# Residue replacements in a minibinder against a YdhG-like domain-containing protein

The target was a YdhG-like domain-containing protein.

Target sequence: MAQRYDTVDEYVASFPVEVQVKLQAMRATVRAAAPAAVELISYGMPTYKLHGRALVHFAGWTSYLSLYPTPAEDGTDGALERELRPYRATKATARFPLDRELPLPLVARIVEALLRQREDGLGS

Starting binder sequence: QSEEELKLKRLLFQKVFNPIIAVLPYFKTKKDVTDYLKEAKEALRQGAYIKGVVVKLDDKEVKKYIKMFKKFLKENGYKVEDQ

This is the structural model for those sequences.
């Protein structure tokens, strides 16, 4: 099937305005944490590629934003994992409820951990 | 169901399915797969914004699409609970 959106701007615009505000906050946080990554749409969702490989994705839903992948539990320090754990929906998925403030500092730390793991050769 | 309604439901399924590509490499155990299938079922039931409207599946439709997910996972070497 053809890709529905060409840009992250178009993707965000397809949501209700209150969701758009939170999507733009997530987007800004990811871009600030991974400034060398190229922003595009892949698999129908905002994607950030570094050196030709996807680093992180996020997506909007009716009641939460999701982020993929989360760093592996055994690849993170204990403080990050303790803070991330309430948001883990699966081993590699985080969900951030829309009915409360997004934990943007946590999102930044997740992206930073993914970058560190890539530099250490864990995510190659 | 109309052709347009069915198209929207297929787009919902694609939206729920596509992120599995980003997480599948991290699955090592049967529990990892079970956890993802539980998340996918809930996402299909709660729905998502497709072309500006909320689209969601009823229980029968969820069972149908989850069966397709399980088949895909088995074909790609993942262990899946029989249900």

Every gain, loss and unchanged outcome described here, like every structure, was computed rather than measured.

## Round 1. P19V

P19V scored far above the starting design and became the parent. In the binder's first helix, P19 had rested against target M45 and Y68; valine kept these partners and also reached W61. Binder G47 and A48 gained backbone hydrogen bonds to target T62. Valine probably fitted this hydrophobic patch better while restoring the helical backbone NH that proline lacks.

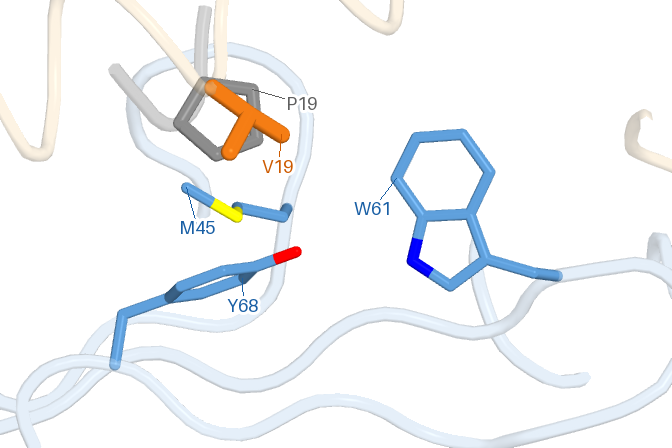
P19V beside target M45, W61 and Y68, with the old side chain in gray, the new one in orange and target residues in blue. Throughout, dashed lines are the polar contacts of just the one model drawn; the discussion ignores those that don't recur across predictions.

## Round 2. A43Q/V54A

A43Q/V54A scored about level with the parent and was not kept. In the second helix, Q43 preserved alanine's contact with target W61 and added a hydrogen bond to target Y68. In the second strand, A54 only grazed target T62, against which valine had sat. A gain and a loss may have cancelled, or neither replacement mattered much.

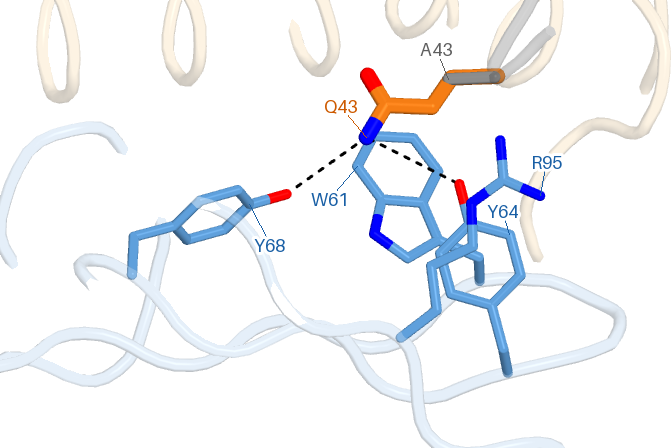
A43Q with target W61, Y64, Y68 and R95.

## Round 3. Q46N

With Q46N, the design scored much the same as the parent, which stayed in place. Like glutamine, asparagine at the end of the second helix hydrogen-bonded to target S63 and, through its backbone, to target T62. The shorter amide apparently served equally well.

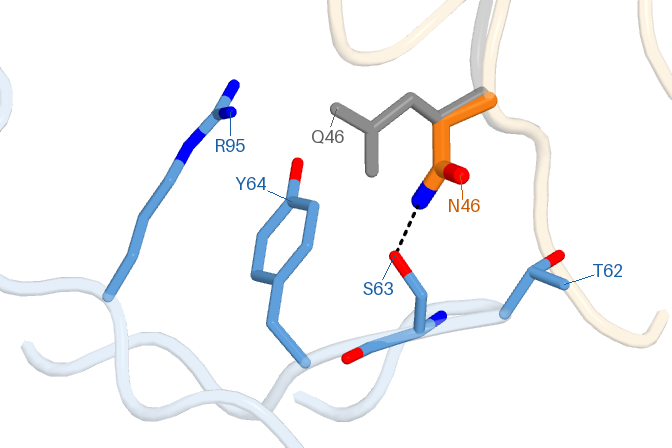
Q46N with target T62, S63, Y64 and R95.

## Round 4. A43D

A43D scored on a par with the parent and was set aside. Aspartate remained against target W61 and added a hydrogen bond to Y64 and a salt bridge to R95. Binder E39 lost its own bridge to that arginine, while gaining hydrogen bonds to target T93 and R95. The charge pairing thus seemed to have moved without net benefit.

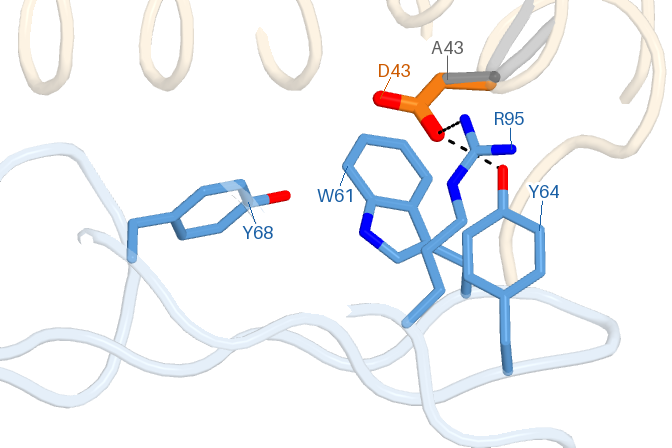
A43D among target W61, Y64, Y68 and R95.

## Round 5. L11Q

The L11Q variant scored about even with the parent and was not adopted. In the first helix, leucine had touched target A2, whereas glutamine merely brushed target Q3. This nonpolar contact with the target's N-terminus probably contributed little.

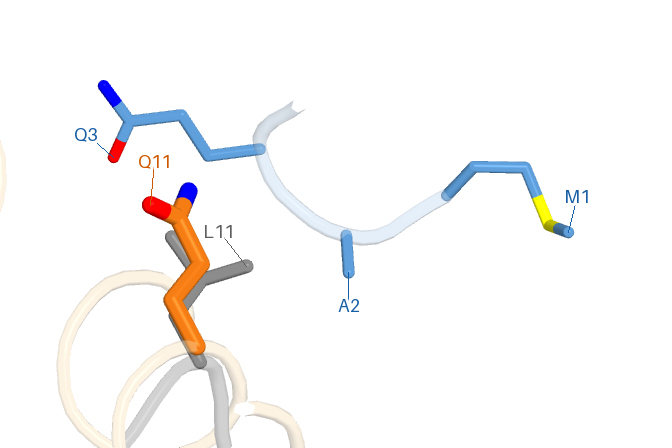
L11Q near target M1, A2 and Q3.

## Round 6. E42R/A48G

E42R/A48G scored far below the parent. Binder E42 had lain against target R95, and A48, in the first strand, had contacted target W61 and hydrogen-bonded through its backbone to T62. The variant could not be placed reliably on the target, so its contacts were unknown. Arginine may have repelled target R95, or glycine may have loosened the strand; the effects were not separated.

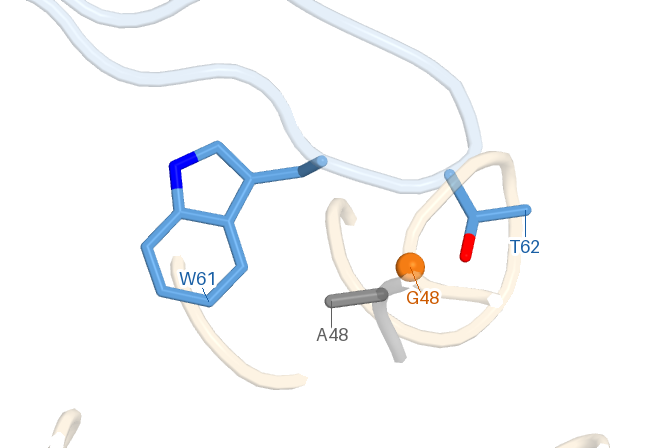
A48G with target W61 and T62, the variant superimposed on the parent's pose.

## Round 7. G47P

G47P scored far below the parent. In the loop after the second helix, glycine had formed a main-chain to main-chain hydrogen bond with target T62. Proline lost this bond, although its backbone still engaged that threonine. Binder Q46 also lost its hydrogen bonds to target T62 and S63, as did binder K15 to target Y11. The rigid ring and missing NH probably disrupted the turn.

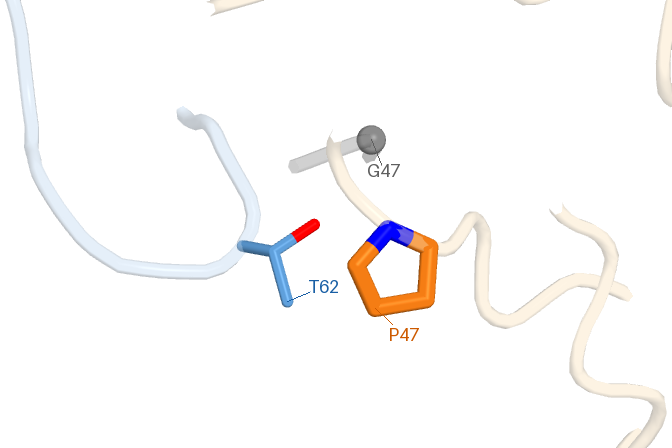
G47P beside target T62, with the parent binder superimposed on the new pose.

## Round 8. Q46I/G47T

Together, Q46I/G47T scored far below the parent. Isoleucine gave up glutamine's hydrogen bonds to target T62 and S63 and scarcely reached T62, and binder K15 again lost target Y11. Threonine retained glycine's backbone bonds to target T62. Lost polar contacts at position 46, strain from a branched residue in the turn, or both could have been responsible.

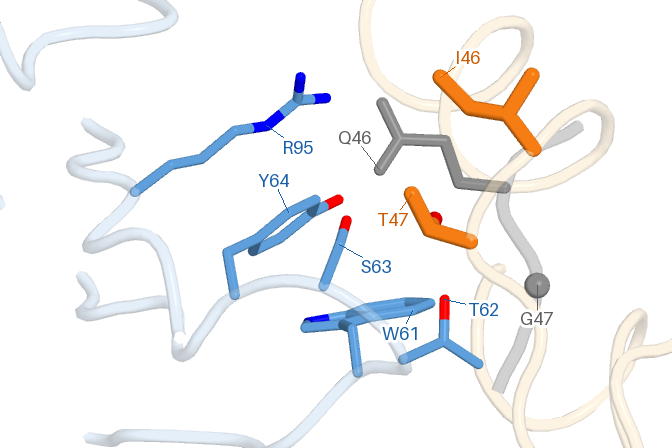
Q46I/G47T with target W61, T62, S63, Y64 and R95.

## Round 9. V19Y

V19Y scored below the parent. Tyrosine stayed against target Y68 and gained a hydrogen bond to T93, but gave up valine's contacts with target M45 and W61. Taken with the proline comparison, this suggested that a compact nonpolar side chain reaching W61 suited the site better than a long aromatic one.

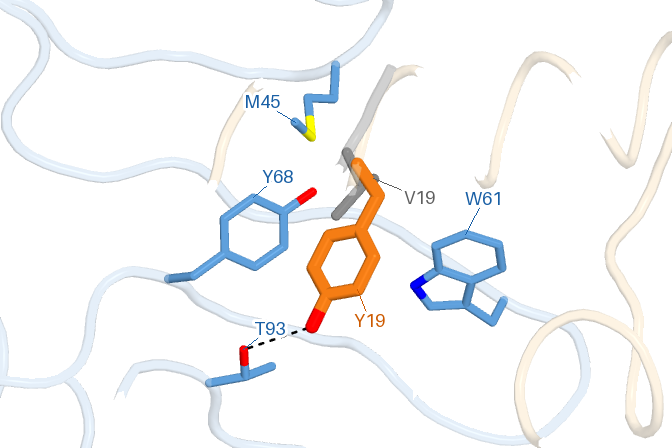
V19Y among target M45, W61, Y68 and T93.

## Round 10. R10M

R10M scored roughly level with the parent, which still carried only P19V. Neither arginine nor methionine at this first-helix position made a lasting contact with the target, consistent with the neutral result. Elsewhere, binder E39 picked up target T93 and binder Y26 lost target A92.

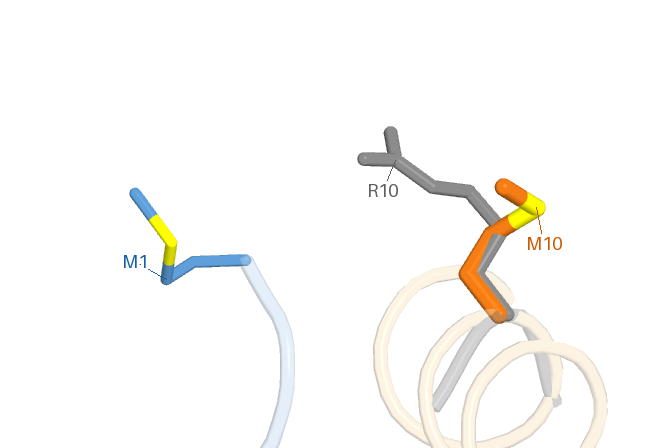
R10M with target M1.

## Round 11. V23L/Q46N

V23L/Q46N scored above the parent and replaced it. In the first helix, leucine lay against target Y68, as valine had. N46 kept the hydrogen bonds to target T62 and S63 and now touched Y64, while binder Y36 gained contact with target T90 and a hydrogen bond to the backbone of target A92. Because Q46N alone had been neutral, the gain appeared to require V23L, by itself or in combination. The longer leucine may have seated the helices more snugly.

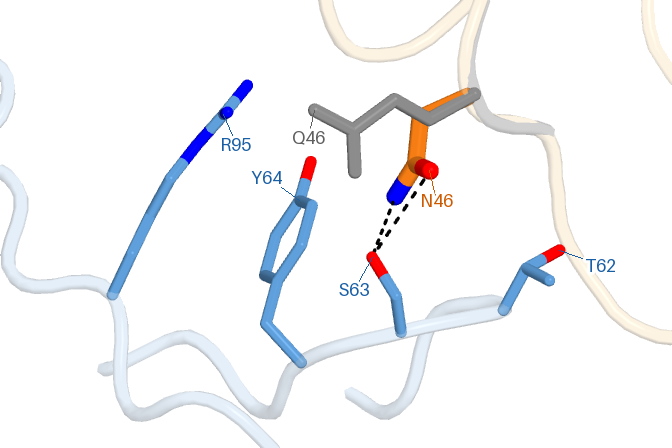
Q46N beside target T62, S63, Y64 and R95.

## Round 12. A43F

On the new parent, A43F scored below it. Phenylalanine extended alanine's contact with target W61 to Y64 and Y68, but binder Y49 lost target W61, and binder E39 exchanged its salt bridge with target R95 for a hydrogen bond to T93. Since glutamine and aspartate had been tolerated here, the bulky ring probably crowded its neighbours without offering any polar compensation.

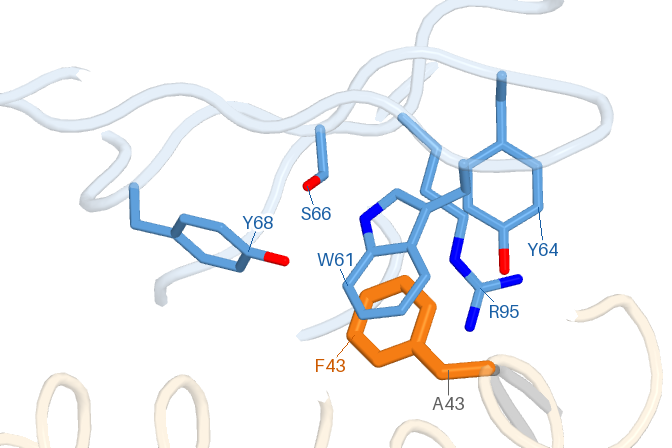
A43F with target W61, Y64, S66, Y68 and R95.

## Round 13. N18F/G47A

The pair N18F/G47A scored far below the parent. In the first helix, F18 met target Y43 as asparagine had, while A47 lost glycine's bond to the main chain of target T62. Binder K15, V19 and Y36 lost interactions with target Y11, W61 and A92, respectively. Every variant lacking G47 had fallen sharply, which pointed to the turn, although a cost from N18F could not be excluded.

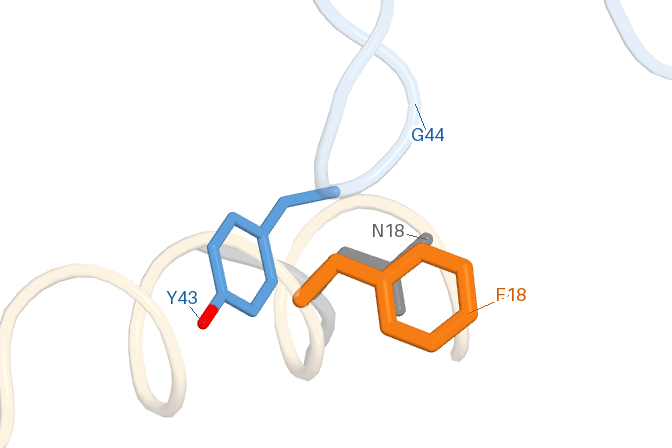
N18F near target Y43 and G44.

## Round 14. Y26P

Y26P scored below the parent. Late in the first helix, the tyrosine had covered target P69 and A92, whereas proline had no persistent partner. Binder E39 also traded its salt bridge with target R95 for hydrogen bonds to T90 and T93. The loss of aromatic surface, perhaps with distortion of the helix, was a plausible cause.

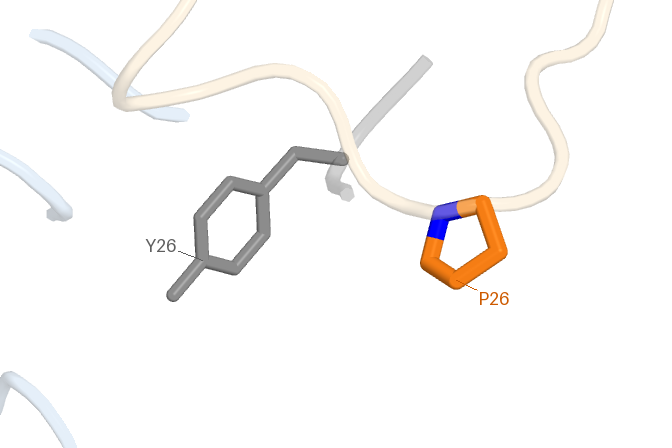
Y26P with the parent binder superimposed on the new pose and no target residue near enough to draw.

## Round 15. D32F

The D32F variant scored below the parent. Aspartate in the second helix had formed a salt bridge with target K91; phenylalanine only leaned against that lysine. Binder Y26 and Y49 also lost target A92 and W61, respectively. Nonpolar contact seemed a poor substitute for the complementary charge.

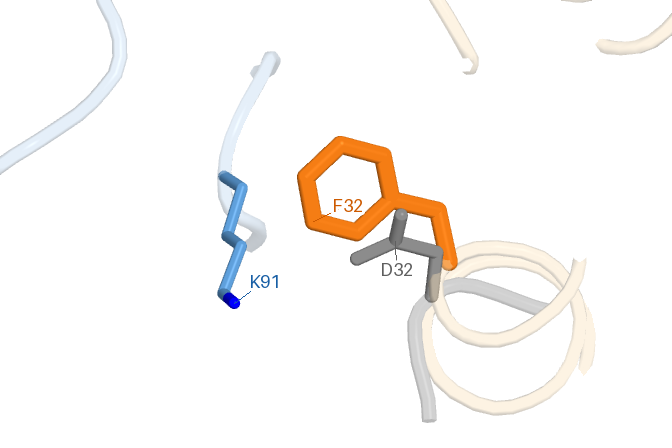
D32F beside target K91.

## Round 16. L11A/V16K

L11A/V16K scored far below the parent. A11 no longer reached target A2, and although K16 touched target W61 as valine had, the binder shifted on the target. Binder L12 now met W61, while binder K15, Y26 and Y36 lost target Y11, A92 and T90, respectively. As L11Q had been tolerated, placing a charge against the tryptophan was the likelier cause, but V16K was not tested alone.

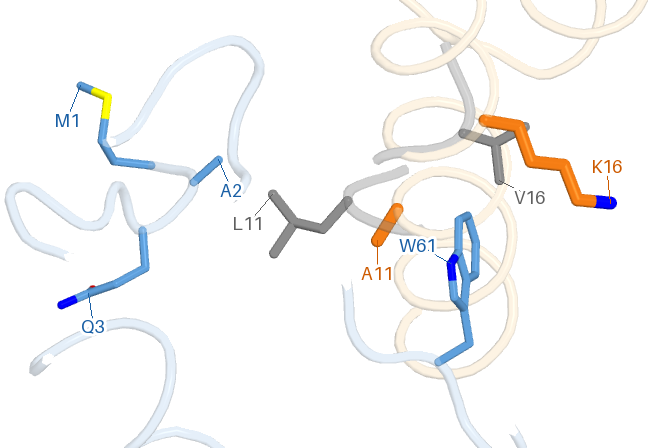
L11A/V16K with target M1, A2, Q3 and W61.

## Round 17. I21L

I21L scored about the same as the parent and was not carried forward. Either isomer at this first-helix position rested on target Y43, suggesting that the ring accepted aliphatic partners with different branching.

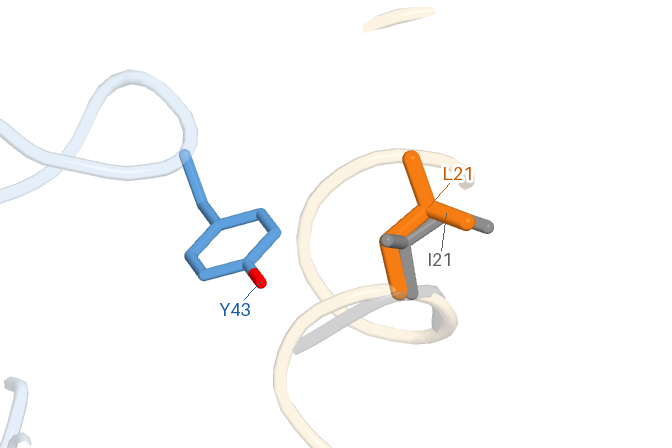
I21L beside target Y43.

## Round 18. E42D

With E42D, the design scored essentially level with the parent, which was retained. Glutamate and aspartate in the second helix each made only glancing contact with target R95. With the negative charge preserved, side-chain length appeared unimportant.

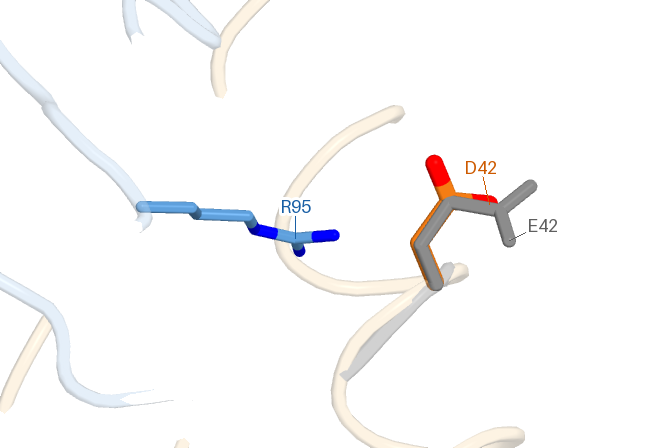
E42D near target R95.

## Round 19. D32N/Y49Q

D32N/Y49Q scored below the parent. N32 lost the salt bridge to target K91, and binder K30 now lay near that like charge. In the first strand, Y49 had spanned target F15, P16, W61 and T62, of which glutamine kept only P16. Binder E39 also lost its bridge to target R95. Either the missing charge or the missing ring could have contributed.

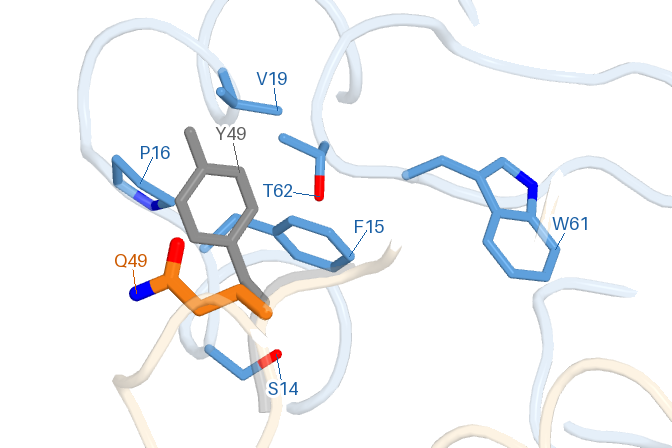
Y49Q with target S14, F15, P16, V19, W61 and T62.

## The best design and what the target favors

The best design was P19V/V23L/Q46N, from round 11. It scored far above the starting design, and its interface was predicted with confidence.

Final binder sequence: QSEEELKLKRLLFQKVFNVIIALLPYFKTKKDVTDYLKEAKEALRNGAYIKGVVVKLDDKEVKKYIKMFKKFLKENGYKVEDQ

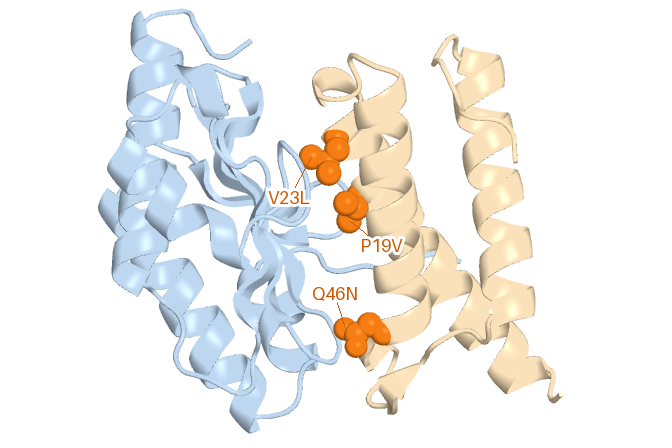
The whole final complex, with the target in pale blue, the binder in pale orange and side chains that differ from the start as orange spheres.

The predictions favored a hydrophobic face on the binder's first helix, set against target M45, W61 and Y68. Valine at binder position 19 gave the clearest gain, and leucine at 23 helped in the company of N46. Valine at 16, isoleucine or leucine at 21 against target Y43, and tyrosine at 26 over target P69 and A92 completed this face.

They also favored an amide at binder position 46, followed by G47 and A48, presenting the backbone to target T62, with Y49 spread over target F15, P16 and W61. Acidic binder residues D32 and E39 suited target K91 and R95. Binder positions 10 and 11 tolerated the single replacements tried, and added polar contacts from position 43 brought no net gain.

The predictions disfavored large aromatics at binder positions 19 and 43, proline at 26 or 47, and removal of the charge at 32. On the less direct evidence of paired replacements, they also argued against other substitutes for G47, positive charges at 16 or 42, isoleucine at 46, glycine at 48 and loss of the ring at 49.